Designing a minibinder against a DUF4440 domain-containing protein

The target is a DUF4440 domain-containing protein, and the sequence used here may cover just one domain of it.

Target sequence: MADDPDLEAMARDELSRAMTLRWQDLRGIVPWGDTFEGISPAGRYVEVERSYIWAAEEGGDILCEVAVYGGPSRYDHGARASAMIPRAV

The starting design is a helical minibinder of 67 residues: SDEEVIRRLQEELARIIEASDDPREAFVEFYRGLLPYFRAIGDMELKVEAVRELKAEFKELARRRAQ

The site on the target spans strands and loops. The strands offer hydrophobic I53, W54 and L63 alongside polar or charged T35, E49, S51, E65 and R80. One loop carries V30, P31 and W32, and another runs from A55 to E58. The binder faces this surface with helices 2 and 3.

All structures and effects on binding described here come from a structure prediction model, and none from a laboratory experiment. Each mutant is made from the current lead, the best design so far, and is compared with it. Substitutions are always in the binder.

K55G, in helix 3, is predicted to be very harmful. The lysine donates a hydrogen bond to the backbone of target P31, and with glycine the model finds no reliable way to dock the binder. Glycine removes the side chain and also tends to loosen a helix, so either effect could be responsible.

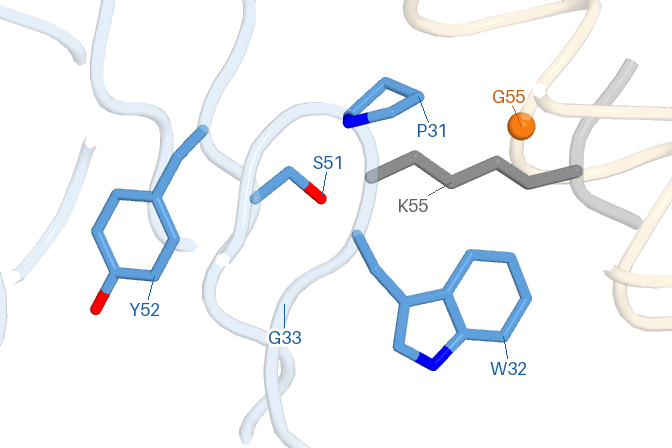
K55G is shown near target P31, W32 and S51, with the old side chain in gray, the new residue in orange and target residues in blue. Here and below, any dashes link polar atoms that lie close in one sampled model; some don't hold up in repeat predictions, and the text doesn't count them.

Y31W, in helix 2, sends computed binding sharply down. The tyrosine rests against target P31 and W54 and hydrogen bonds to the W54 backbone, whereas the mutant has no trustworthy placement. Tryptophan is still aromatic, but it is larger and lacks the hydroxyl, so it probably cannot reproduce that combination of fit and bonding.

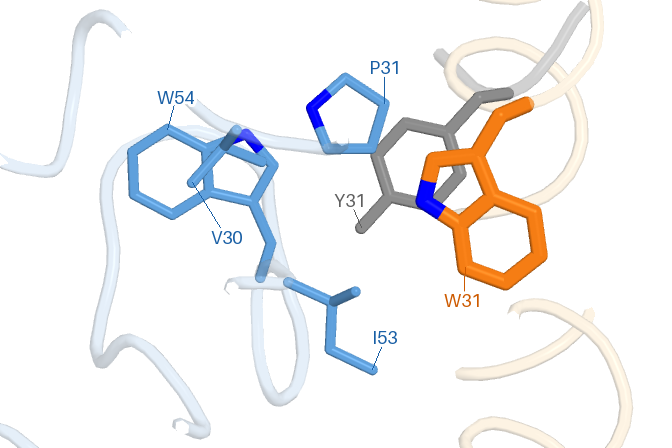
Y31W is shown with target V30, P31, I53 and W54.

The F27R mutant, also in helix 2, is predicted to bind much worse. The phenylalanine lies against target P31 and W32, whose rings suit a flat, nonpolar partner. With arginine the complex becomes uncertain, plausibly because a flexible, charged side chain is a poor match for this patch.

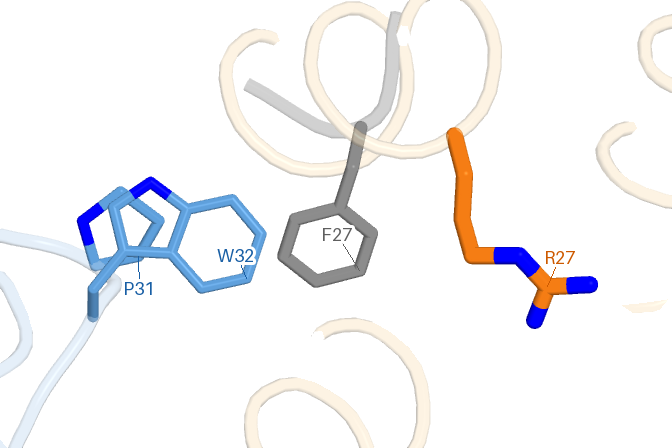
F27R is laid onto the earlier design's pose beside target P31 and W32.

F58Y, in helix 3, is predicted to be helpful, and the mutant becomes the current lead. Tyrosine keeps the packing against target W32 that phenylalanine provides, and elsewhere binder K47 gains a hydrogen bond to the backbone of target W54. The added hydroxyl has no evident partner on the target, so the local contacts do not explain the gain.

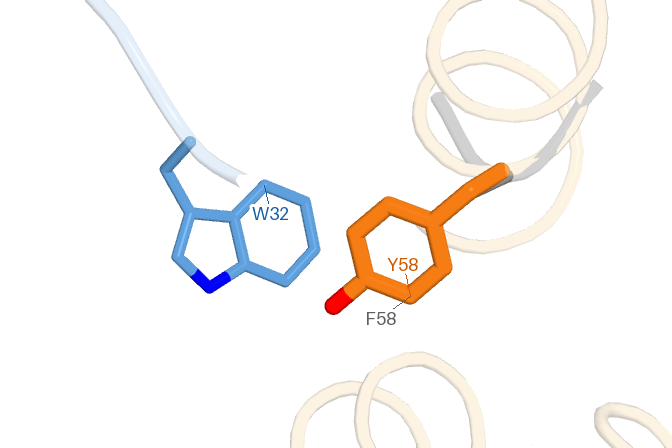
F58Y is shown next to target W32.

With R24W, in helix 2, computed binding goes far down. The arginine lies against target W32, and its long chain and flat charged tip are well suited to an indole ring. Tryptophan could in principle pack there too, but this mutant yields no dependable bound structure.

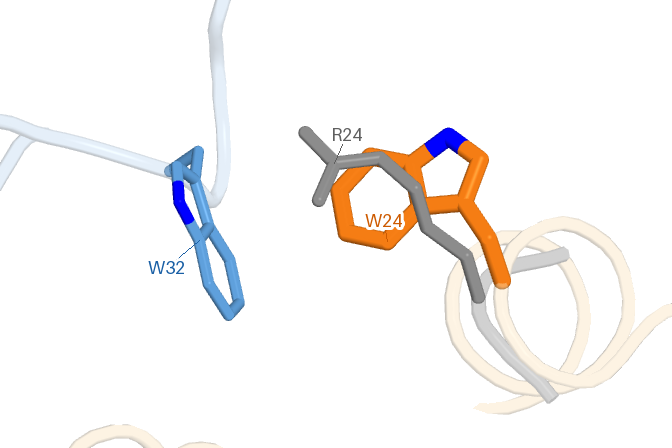
R24W is shown next to target W32.

R24V is predicted to bind worse. Where arginine packs against target W32, valine only grazes it. The short, branched side chain probably lacks the reach, and being hydrophobic does not make up for that.

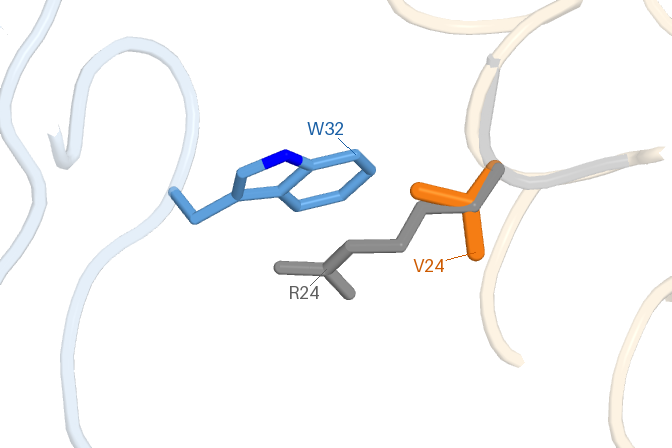
R24V is shown beside target W32.

Y31N is predicted to be strongly harmful. The lead's tyrosine contacts target P31 and W54, while the asparagine mutant cannot be placed with confidence. Asparagine can form hydrogen bonds, but it is probably too short to reach the target W54 backbone, and it has no ring to pack.

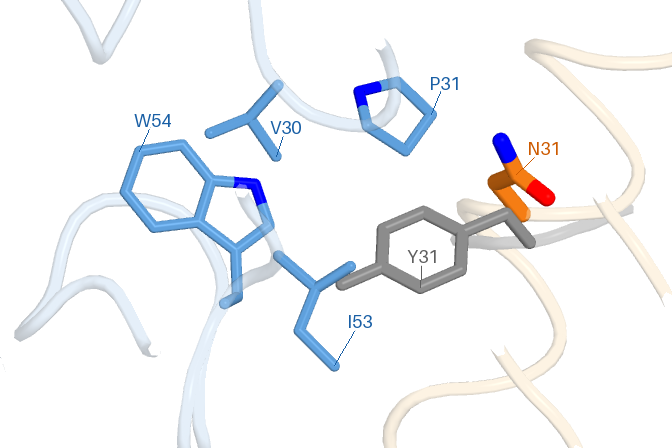
Y31N is overlaid on the earlier design's pose with target V30, P31, I53 and W54.

Computed binding goes down with R24M. Methionine makes only glancing contact with target W32, and binder K47 loses its hydrogen bond to the target W54 backbone. A long, flexible chain alone seems insufficient, which suggests that arginine's flat, charged end contributes.

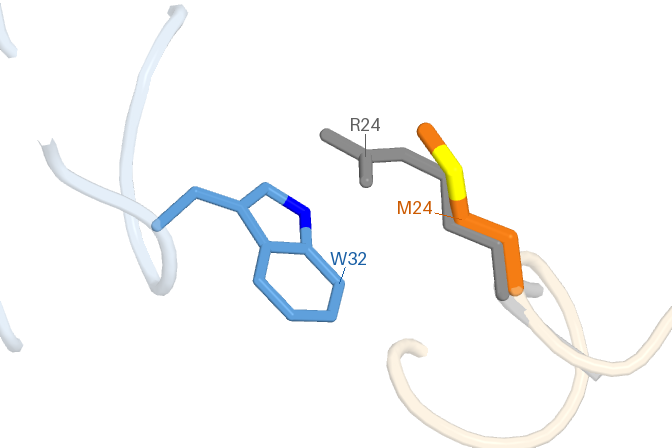
R24M is shown beside target W32.

The K55M mutant is predicted to bind far worse. In the current lead, the lysine hydrogen bonds to target S51 as well as to the backbone of target P31, and with methionine no convincing complex emerges. Methionine keeps much of lysine's shape but lacks its amino group, which points to that charged donor as the important part.

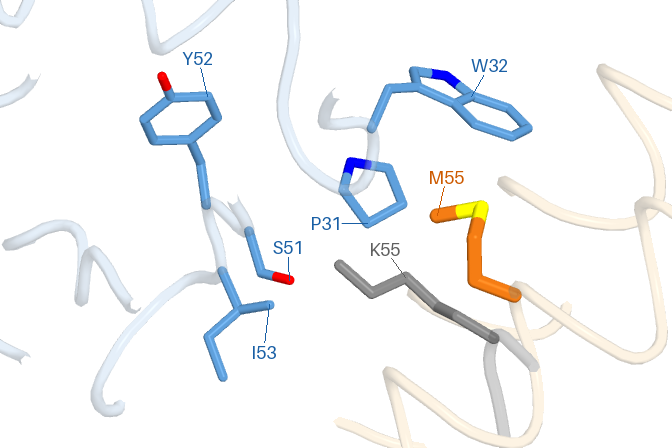
K55M is shown among target P31, W32, S51, Y52 and I53.

Y31R lowers computed binding steeply. Tyrosine's packing on target P31 and W54 and its backbone hydrogen bond give way to an unresolved binding arrangement. Arginine has both length and donors, so this result, alongside those for tryptophan and asparagine, suggests a need for tyrosine's particular geometry of ring and hydroxyl.

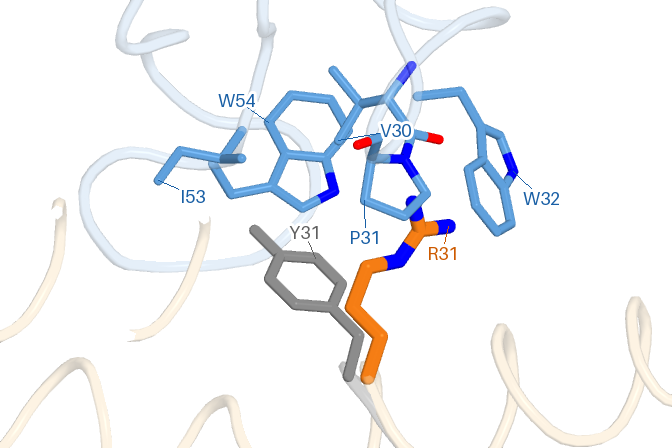
Y31R is laid onto the earlier design's pose near target V30, P31, W32, I53 and W54.

K47Y, in helix 3, raises computed binding and joins F58Y in the current lead. Like the lysine, tyrosine packs against target I53 and hydrogen bonds to the W54 backbone, though the bond to the A55 backbone is lost. Elsewhere, binder Y31 gains contact with target V30 and binder L35 with target A56 and E57, while binder R39 loses contact with A56. A rigid ring may suit the hydrophobic strand better and let helix 2 settle more snugly.

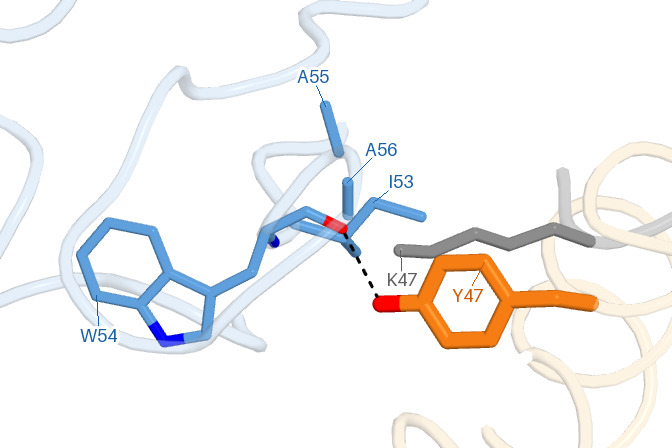
K47Y is shown with target I53, W54, A55 and A56.

V51W, one turn along helix 3, is predicted to be very harmful. Valine contacts only target I53, while tryptophan also reaches P31, W32 and S51 and hydrogen bonds to S51. Other contacts appear too, including a salt bridge from binder R39 to target E57. However, binder R24 comes away from target W32, and binder F27 from both P31 and W32. The bulky ring appears to displace helix 2 from that loop, at a cost the new contacts do not repay.

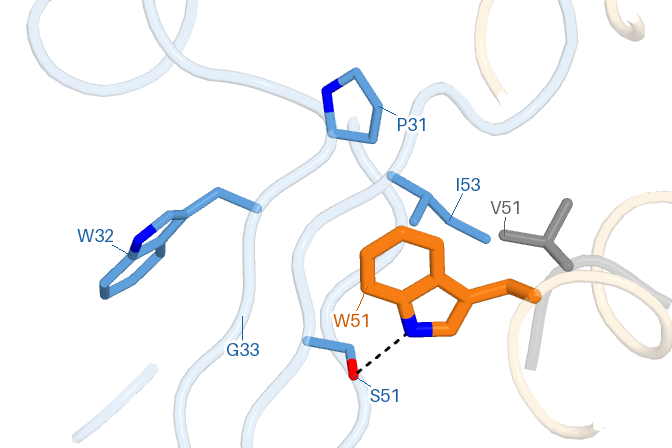
V51W is shown among target P31, W32, G33, S51 and I53.

The R52E mutant, in helix 3, is predicted to bind worse. Arginine forms a salt bridge with target E65 and packs against target R80, despite lying near the positive charges of target R74 and R80. Glutamate reverses this, pairing with R80 but sitting close to negative E65. On this patch of mixed charge, the original bridge and packing seem to be worth more.

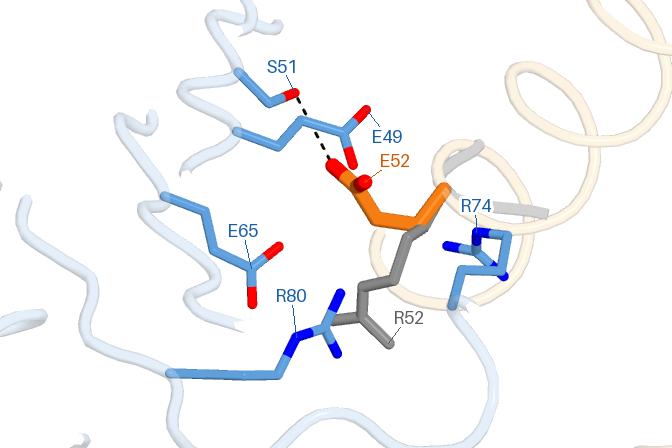
R52E is shown with target E49, S51, E65, R74 and R80.

M44L, in helix 3, is predicted to be harmless but brings no gain, so it is not kept. In the current lead, methionine merely brushes target A55 and A56, and leucine brushes only A55. Binder R32 and L35 lose their packing against target E58 without evident cost. The position appears peripheral enough to accept a similar hydrophobic residue.

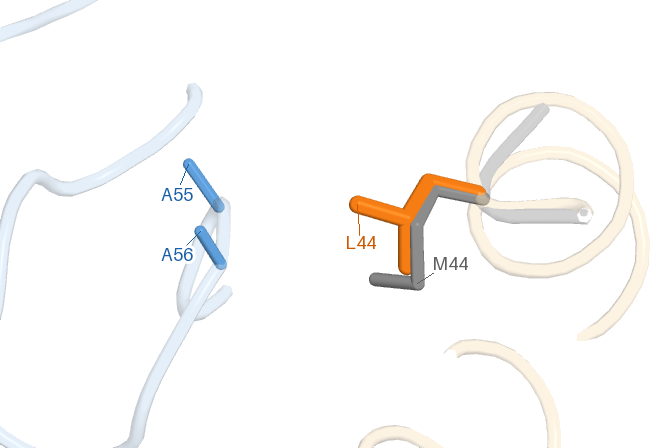
M44L is shown near target A55 and A56.

R24W, now made in the lead that carries K47Y, is predicted to be harmful again, though the drop is smaller. This time tryptophan packs against target W32, as arginine does. Binder Y47 may steady the complex enough to accommodate it, but ring contact apparently does not replace what arginine supplies, perhaps an attraction between its positive charge and the indole.

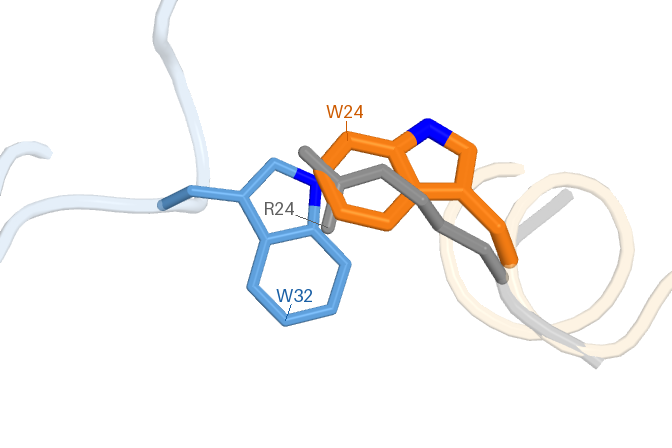
R24W is shown with target W32.

Computed binding falls a long way with K55W. Tryptophan lies against target W32 and G33 but gives up lysine's hydrogen bonds to target S51 and the P31 backbone. Binder F27 also loses its packing against target P31, and binder R32 against target E58. As with glycine and methionine, losing the amino group is a likely cause, here perhaps compounded by bulk.

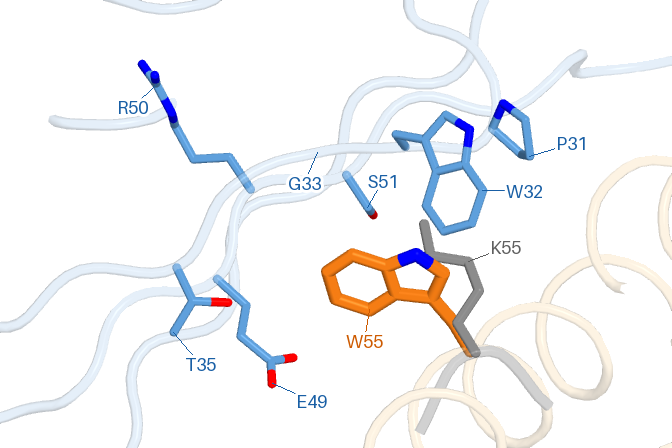
K55W is shown among target P31, W32, G33, T35, E49 and S51.

The P36E mutant, in helix 2, is predicted to bind better and becomes the current lead, retaining F58Y and K47Y. Neither proline nor glutamate makes a consistent contact with the target, so contacts do not account for the result. Proline interrupts a helix's backbone hydrogen bonding, and replacing it may steady the stretch that presents binder R32, L35 and R39.

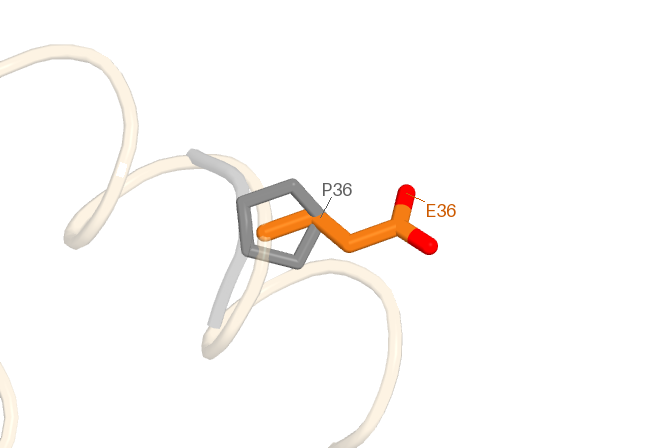
P36E is shown with no target residue close enough to be drawn.

R32K, in helix 2, leaves computed binding about the same and is not carried forward. Lysine keeps both the packing and the salt bridge that arginine makes with target E58, although binder V51 loses contact with target I53. Either long, positive side chain seems to serve here.

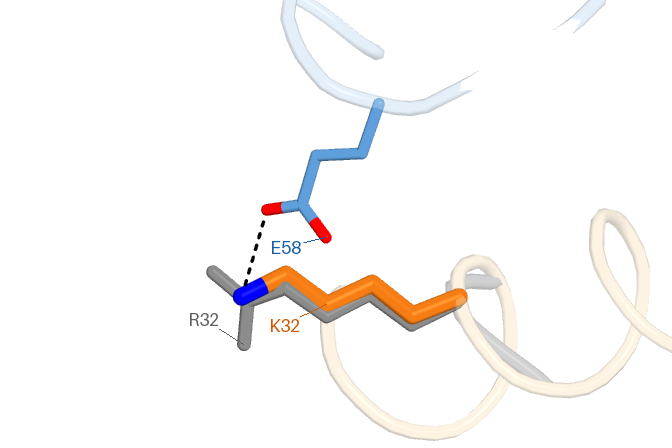
R32K is shown beside target E58.

L35D, in helix 2, is predicted to be severely harmful. Leucine nestles against target W54, A56, E57 and E58. Aspartate keeps only the packing with E57 and adds a hydrogen bond to the E58 backbone, while binder Y47 loses its packing against target I53 and binder R52 against target R80. The likely problem is the loss of a hydrophobic contact combined with a new negative charge beside an acidic loop.

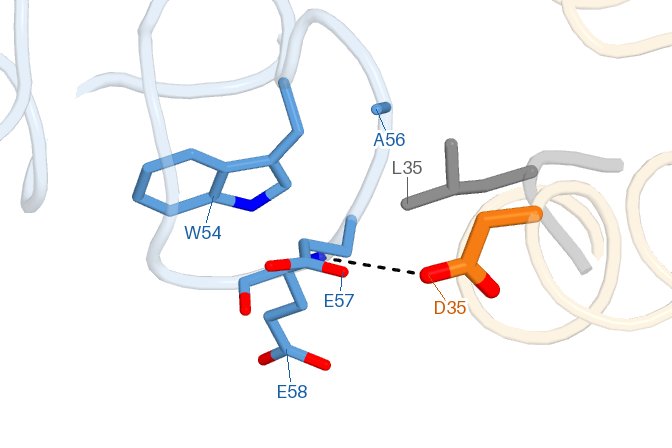
L35D is shown with target W54, A56, E57 and E58.

The best design overall carries P36E, K47Y and F58Y. It is predicted to bind far better than the starting design, and its interface is modelled with confidence.

Final sequence: SDEEVIRRLQEELARIIEASDDPREAFVEFYRGLLEYFRAIGDMELYVEAVRELKAEYKELARRRAQ

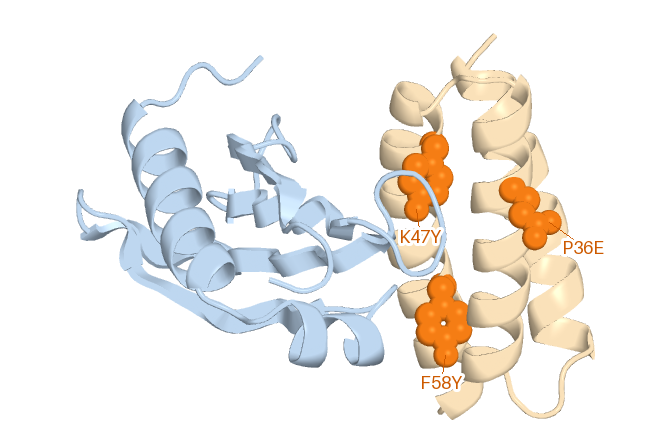
The whole final complex is shown with the target in pale blue, the binder in pale orange and the side chains that differ from the start as orange spheres.

The predictions favor a binder that surrounds target P31 and W32 with flat side chains, here F27, Y58 and R24, supported by V28. At position 24, arginine is preferred to valine, methionine and tryptophan. Along target I53 and W54 they favor tyrosines at binder positions 31 and 47, each packing with its ring while hydrogen bonding to the W54 backbone. Binder position 55 calls for lysine, which bonds to target S51 and the P31 backbone, position 35 for a hydrophobic residue such as leucine, and position 51 for a compact one such as valine.

Around that core, the predictions favor positive side chains facing the target's glutamates: arginine or lysine at binder position 32 for target E58, and arginine at 52 for target E65. Binder K59 likewise pairs with target E49, though no mutant tests it. Away from the contact surface, glutamate is preferred to proline at position 36 of helix 2. The changes they count against are replacing binder Y31 or K55, putting arginine at 27 or an acid at 35 or 52, and adding bulk at 51 that gains contacts at the expense of the packing around target W32.